# Shaping a minibinder against glutathione transferase

The target is a eukaryotic glutathione transferase, from an enzyme family known for attaching glutathione to reactive compounds. The binding site spans helices and loops, mixing hydrophobic patches with polar and charged side chains. All structures and outcomes here are computed predictions, not measurements.

Target sequence: LTPYTQLTYFPIPGRAELIRLLLFIHDIPFKDERLTMEMFLRRKAEFPFEQMPTLTINGVEYAQSHCLARYVGKLTGMYPSDPLDALRVDEILAFEDDIVKTTIAAVYEKDAVRQKAMATELSQTTLPKLFGLLEKRIAMTKGVFVLGETMTITDIALYALMATFKSSRLAFLDTTFIDKCAHLRAIHDAVRDHPKVQS

Starting binder, 80 residues: MELSKEEFVKEAKKFLKEKYGYTDAEADLVVEKIQEIAETELAKEFKKALYSYVENGSEEDAKEIIYLYSLFYAIIHFAF

Predicted complex (target, then binder):
């Protein structure tokens, strides 16, 4: 029997999308607890790091989205046991965190003129460079996925990253640079087209 | 002219859903975030642009609104 598992997050994809997709693809039963902003703020001090998503496993609450994804990946065979393969997965996940951190810095700028200048820099220089480095890294592998022919948690993470940057939700950025990232787009499309993701 | 709290919520959600295709959940979260930070300059700029858009329907106001909404969306999406 699988352990009792509850995911706690907002009712949007956000930082939980990777975890939800992993659980869903592998038919792992879980309670999907969805909070409003008000509910989150009331309970904020009770979360391990005052953040979501969290995964509660047999009554113990754990945090940090990529750590949670690795846990589910180990349960499901979506995280490799070979140390070098695991390093390849983990370096991509860590670089994705760098992209997110870089992007959010412009969102927290309080001066309107500086905020718009930072968003322009992200669109024209910083994000094209970071996505270009990521694209170059994954292009070195034969096969569509980061590790080749086998899908891992990192491919699902890249799917979620690409879906976010393809969406109309980041209107403060010009994200057209992702159109040049052919290998990242191929990963996105392959994960999107997976029978369990499509359903 | 100012909208009541109820009118503001209604018009803000309407804008997001009808013009930019936000789901009910996305619209709810963004509007809740704006109300939670209502005293910040960013939230005040958003309310001003929305009030102007409701009065005049200008495309300039619509562009400012979605720019500001996308900042709130990104906070929720990436930072929590």
């Amino acid at each position: 029997l699988t352990p009792y598992t509850q995911l706690t997050y907002f009712p949007i994809p956000g930082r939980a999308e990777l975890i939800r997709l992993l659980l869903f693809i592998h038919d792992i039963p879980f309670k999907d607890e969805r909070l409003t902003m008000e509910m989150f703020l009331r309970r904020k001090a009770e979360f391990p790091f005052e953040q979501m998503p969290t995964l509660t496993i047999n009554g113990v609450e754990y945090a940090q989205s990529h750590c949670l994804a690795r846990y589910v990946g180990k349960l499901t065979g979506m995280y490799p046991s070979d140390p070098l393969d695991a390093l390849r997965v983990d370096e991509i996940l860590a670089f994705e965190d760098d992209i997110v951190k870089t992007t959010i810095a412009a969102v927290y700028e309080k001066d309107a003129v500086r905020q718009k200048a930072m968003a322009t820099e992200l669109s024209q220089t910083t994000l094209p460079k970071l996505f270009g480095l990521l694209e170059k890294r994954i292009a070195m592998t034969k096969g569509v996925f980061v590790l080749g022919e086998t899908m891992t948690i990192t491919d699902i993470a890249l799917y979620a990253l690409m879906a976010t940057f393809k969406s109309s939700r980041l209107a403060f950025l010009d994200t057209t640079f992702i159109d040049k990232c052919a290998h990242l787009r191929a990963i996105h499309d392959a994960v999107r087209d997976h029978p369990k993701v499509q359903s | 002219m100012e909208l009541s709290k109820e009118e503001f919520v209604k018009e803000a959600k309407k804008f997001l859903k009808e013009k930019y295709g936000y789901t009910d959940a996305e619209a709810d979260l963004v509007v809740e975030k704006i109300q939670e930070i209502a005293e910040t300059e960013l939230a005040k700029e958003f309310k001003k642009a929305l009030y102007s858009y409701v009065e005049n329907g200008s495309e300039e106001d619509a562009k400012e609104i979605i720019y500001l909404y996308s900042l709130f969306y990104a906070i929720i999406h990436f930072a929590f």

Each step makes two mutations in the binder and is compared with the current lead, the best design so far. The outcome belongs to the pair, so explanations are inferences.

## Helix 4 and its neighbours

Q: What do Tyr67Gln and Ser70Trp, both in helix 4, do?

A: Predicted binding is far weaker, and the start remains the lead. Tyr67 lies against target Gln115, Lys116 and Phe172, while Ser70 hydrogen-bonds to the target's Phe172 backbone. The mutant cannot be placed reliably, so its contacts are unknown, but losing a ring or crowding the serine's spot could be responsible.

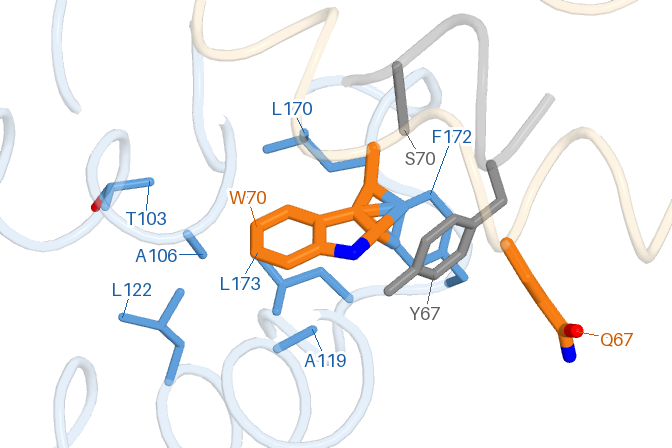
Ser70Trp and Tyr67Gln near target Ala119, Leu170 and Phe172, with old side chains gray, new ones orange and target residues blue. These views use one predicted model apiece and draw its polar contacts as dashes; the text counts only contacts that most of the models share.

Q: How do Glu45Arg and Tyr51Glu fare in helix 3?

A: The predicted effect is positive, and both are carried forward. Arg45 rests on target Ala112, which the glutamate only grazes, so its longer reach may help. Position 51 has no consistent target contact in either form.

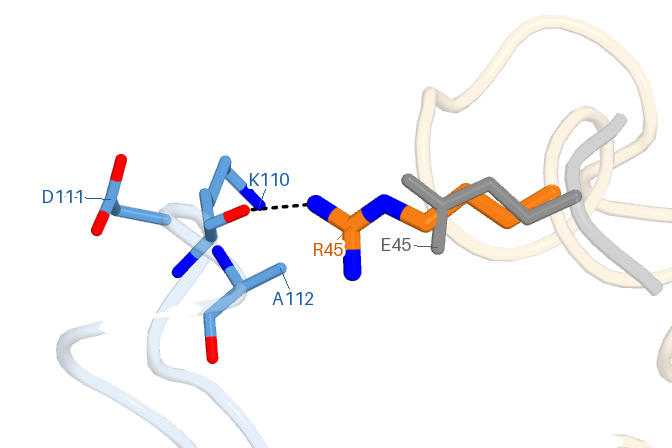
Glu45Arg beside target Lys110, Asp111 and Ala112.

Q: What about Leu71Gln and Tyr73Phe in helix 4?

A: Predicted binding is weaker. Gln71 keeps leucine's contacts with target Val107, Gln115 and Phe172 and adds a hydrogen bond, while Phe73 adds contact with target Leu170. One new hydrogen bond may not repay the cost of burying a polar amide.

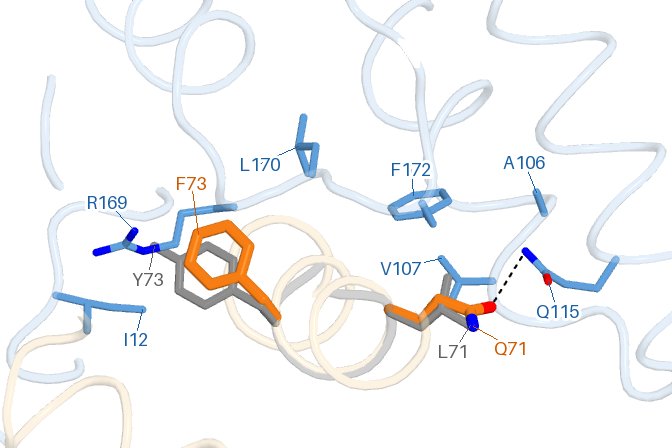
Leu71Gln and Tyr73Phe with target Val107, Gln115, Arg169 and Phe172.

## The target's Arg169 loop and nearby surfaces

Q: What happens with Tyr22Leu, in the loop after helix 1, and Tyr73Trp?

A: Predicted binding is essentially unchanged, so the current lead stays. Trp73 spreads beyond target Arg169 to Thr164 and Leu170, but Leu22 gives up most of tyrosine's contact with that arginine. The gain and loss may cancel.

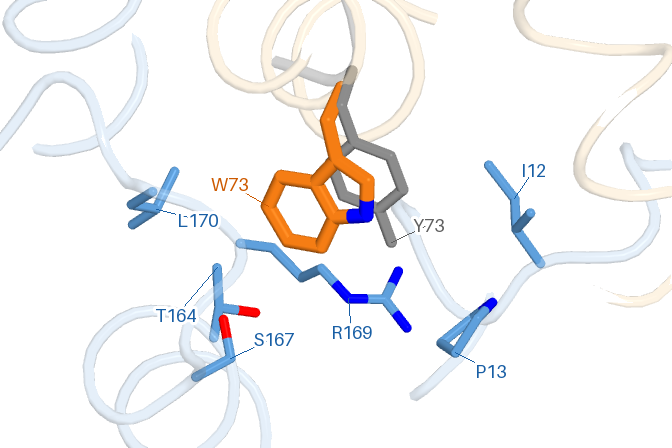
Tyr73Trp near target Thr164, Arg169 and Leu170.

Q: How does helix 4 respond to Tyr73Gln and His77Gln?

A: The predicted effect is negative. Both glutamines keep the original partners, including the hydrogen bond from position 77 to target Thr164. Rings may fill these spaces better, and binder Tyr20 and Gly21 also lose their hydrogen bonds to the target loop.

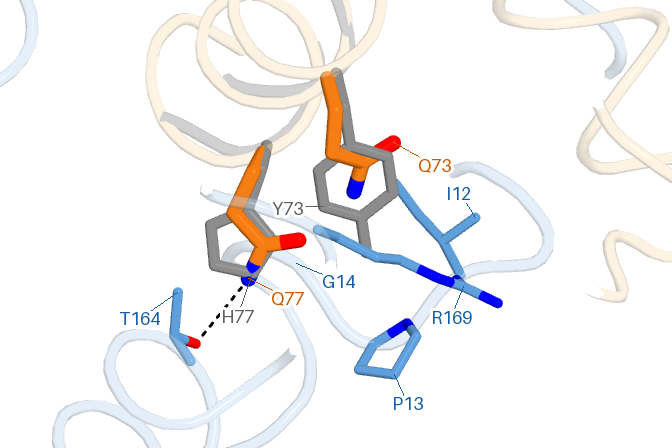
His77Gln and Tyr73Gln with target Gly14, Thr164 and Arg169.

Q: What follows from Ile76Thr and Ala79Arg, further along that helix?

A: Predicted binding is much weaker. Arg79 gains a hydrogen bond to target Tyr108, but Thr76 loses isoleucine's packing against target Phe10 and Met37. A smaller, more polar side chain probably covers that hydrophobic patch poorly.

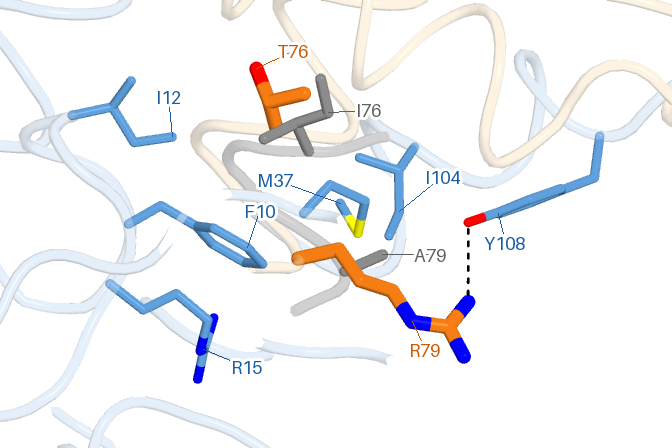
Ile76Thr and Ala79Arg among target Phe10, Met37 and Tyr108.

Q: Where do Tyr20Ala in helix 1 and Ile37Gln in helix 2 take the design?

A: Predicted binding is stronger, making this the current lead. Ala20 only brushes target Ser168, where tyrosine packs and hydrogen-bonds, and position 37 makes no lasting target contact before or after. The contacts do not explain this gain.

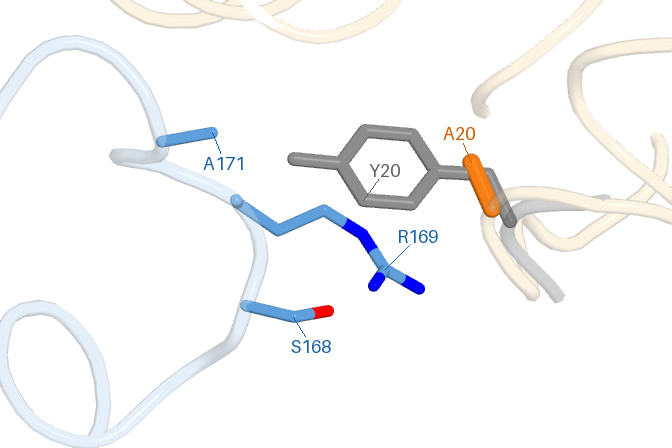
Tyr20Ala beside target Ser168, Arg169 and Ala171.

Q: What is the effect of Glu26Gln in helix 2 with Tyr73His?

A: The predicted effect is negative. Glu26 forms a salt bridge with target Arg169, whereas neutral Gln26 hydrogen-bonds to the backbone of target Pro11. His73 still touches the arginine, so the lost charge pairing is a plausible cause.

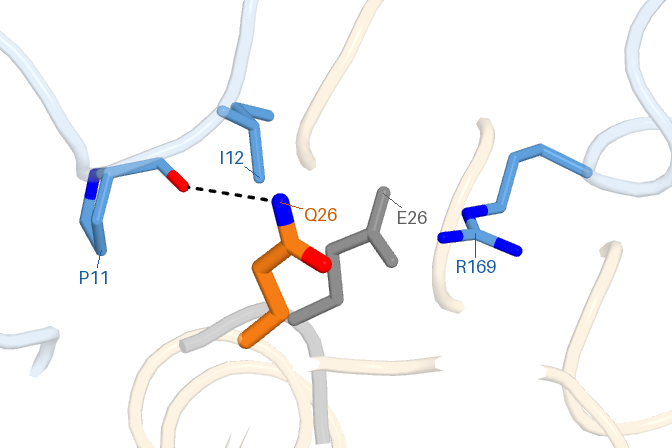
Glu26Gln with target Pro11, Ile12 and Arg169.

## The hydrophobic face of helix 4

Q: How do Tyr22Leu and Leu71Ala perform together?

A: This step makes predicted binding far weaker. Leu22 stays against target Arg169, but Ala71 reaches only target Val107, losing Gln115 and Phe172. Alanine seems too short to span the patch that leucine covers.

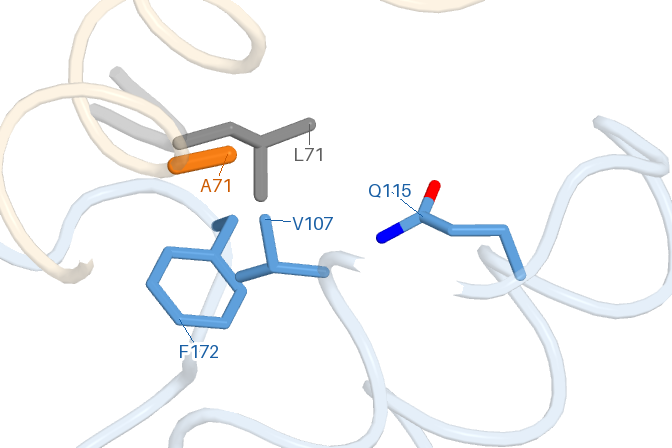
Leu71Ala facing target Val107, Gln115 and Phe172.

Q: And Arg45Lys with Leu71Tyr?

A: Predicted binding is weaker. Tyr71 keeps leucine's partners, while Lys45 scarcely reaches target Ala112. Nearby, binder Glu64 loses its salt bridge to target Lys116, and binder Tyr67 lets go of target Gln115. The bulkier ring may displace its neighbours.

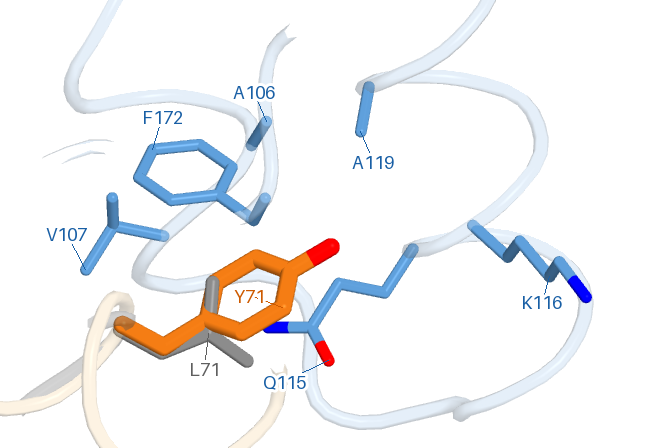
Leu71Tyr among target Val107, Gln115, Lys116 and Phe172.

Q: What comes of Glu32Lys in helix 2 and Phe78Val in helix 4?

A: The predicted effect is strongly negative. Phe78 touches target Val100, Ile104, Thr164, Phe165 and Leu170; valine retains only Ile104, probably leaving a hydrophobic pocket underfilled. Lys32 removes a like-charge pairing with target Glu38 but loses a hydrogen bond to the target's Met37 backbone.

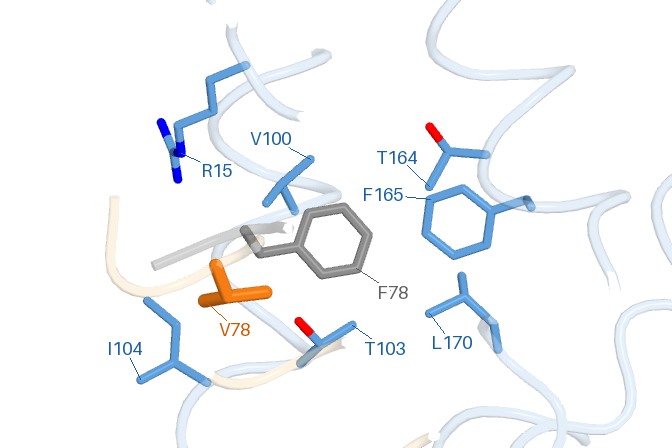
Phe78Val with target Val100, Ile104, Phe165 and Leu170.

Q: What do Tyr67Phe and Phe80Met, at the binder's C-terminus, bring?

A: Predicted binding is stronger, and both join the current lead. Phe67 gives up the hydrogen bond to target Gln115 but keeps its packing and adds target Ala119, suggesting that the ring matters more than the hydroxyl. Met80 retains target Phe10, Met37 and Phe40, and its flexibility may allow the new backbone hydrogen bond with target Met52.

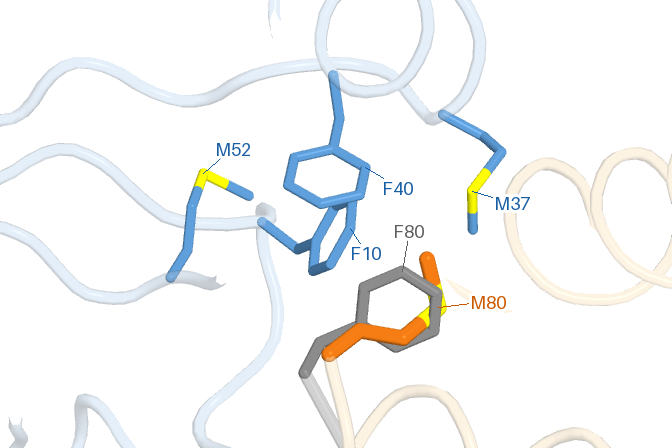
Phe80Met among target Phe10, Met37, Phe40 and Met52.

Q: How does the design take Tyr22Glu and Phe67Asn?

A: Predicted binding becomes much weaker. Glu22 forms a salt bridge with target Arg169, but Asn67 loses target Gln115, Lys116 and Ala119, keeping only Phe172. Together with the earlier Tyr67Gln step, this suggests that an amide cannot replace the ring's broad surface.

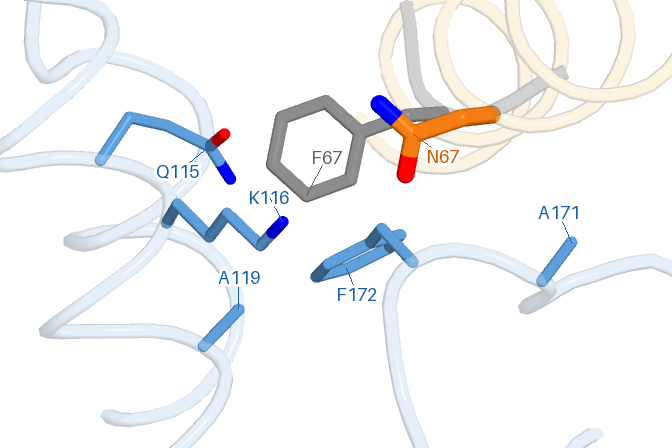
Phe67Asn near target Gln115, Lys116, Ala119 and Phe172.

Q: What about Arg45Lys paired with Met80Arg?

A: The predicted effect is large and negative. Arg80 touches target Gln51, abandoning methionine's hydrophobic partners and backbone hydrogen bond. A charged side chain probably suits that patch badly. Lys45 also lacks the hydrogen bond that Arg45 makes to target Gln115 in the current lead.

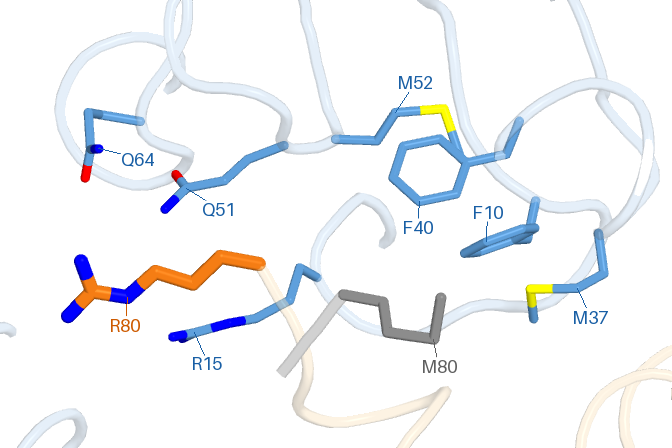
Met80Arg with target Phe10, Met37, Phe40 and Gln51.

## The flanking helices

Q: What results from Tyr22Trp with Leu42Phe in helix 3?

A: Predicted binding is weaker. Trp22 rests on target Arg169 as tyrosine does, and Phe42 meets target Val107 and Glu109, whereas leucine hardly reaches the surface. These contacts offer no clear reason for the decline.

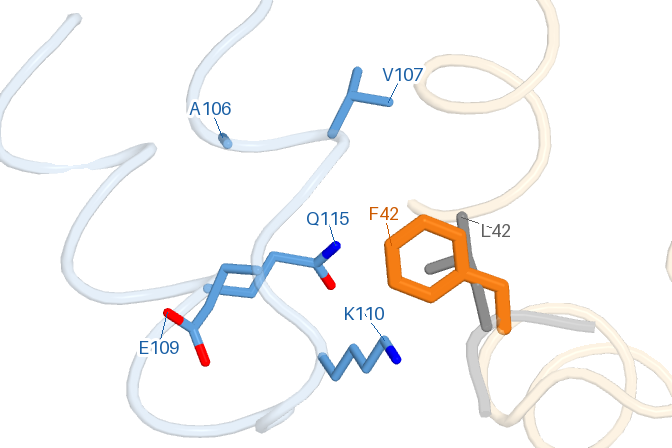
Leu42Phe beside target Val107, Glu109 and Gln115.

Q: How do Glu41Trp and Arg45His play out in helix 3?

A: The pair has a negative predicted effect. Glu41 merely skims target Lys110, while Trp41 settles on target Ala112. His45 loses arginine's hold on target Ala112 and Gln115, and the new ring apparently does not compensate.

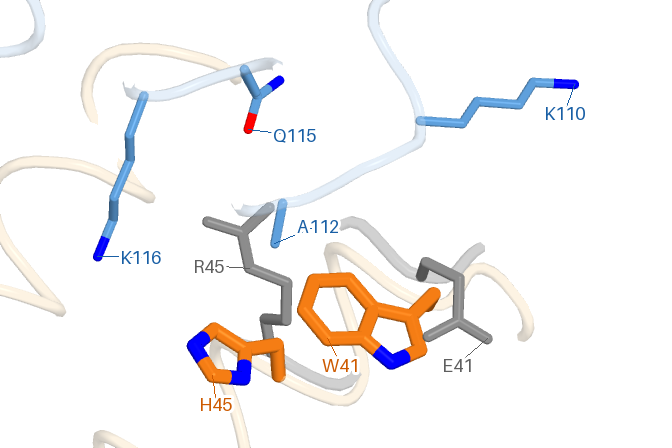
Arg45His and Glu41Trp near target Lys110, Ala112 and Gln115.

Q: What happens with Glu36Trp in helix 2 and Ile76Tyr?

A: Predicted binding is far weaker. Trp36 extends from target Leu41 to Met37 and Glu38. Tyr76 keeps target Phe10 and Met37, adding Ile12 and a backbone hydrogen bond to target Tyr9. The added contacts do not explain the loss, though two large rings may strain the fit.

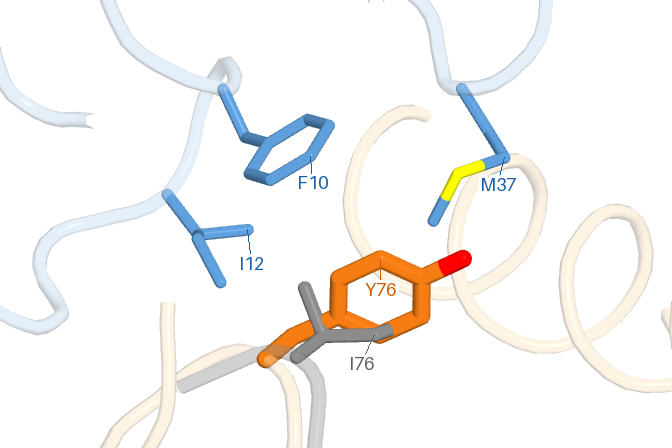
Ile76Tyr against target Phe10, Ile12 and Met37.

## The whole interface

The best design carries Tyr20Ala, Ile37Gln, Glu45Arg, Tyr51Glu, Tyr67Phe and Phe80Met. Its predicted binding is far stronger than the start's, and its interface is modelled with confidence.

Final sequence: MELSKEEFVKEAKKFLKEKAGYTDAEADLVVEKIQEQAETELAKRFKKALESYVENGSEEDAKEIIFLYSLFYAIIHFAM

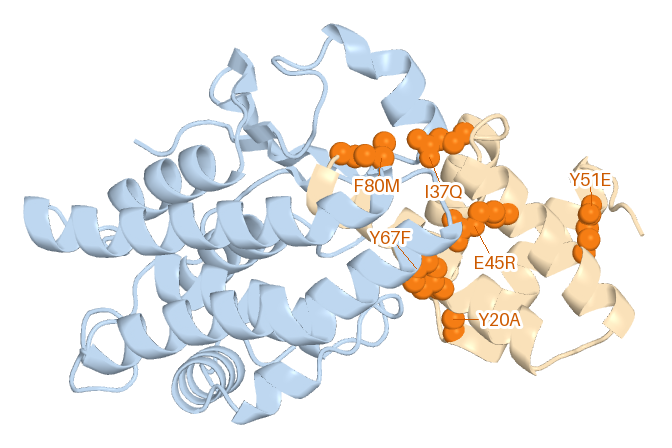
The final complex, with the target pale blue, the binder pale orange and side chains that differ from the start as orange spheres.

The predictions favor a binder whose helix 4 and tail present well-sized hydrophobic side chains. Binder Phe67 and Leu71 cover the area around target Phe172, Phe78 sits against target Val100 and Ile104, and Ile76 and Met80 share target Phe10 and Met37.

Around that core, they favor an acidic Glu26 and aromatic Tyr73 beside target Arg169, His77 against target Thr164, and a long Arg45 reaching target Ala112 and Gln115. A small Ser70 appears safer than tryptophan.

They disfavor designs that shrink the core side chains or make them polar, as well as those with tyrosine at binder position 71 or 76. An extra hydrogen bond or salt bridge does not rescue predicted binding in the steps that sacrifice core packing.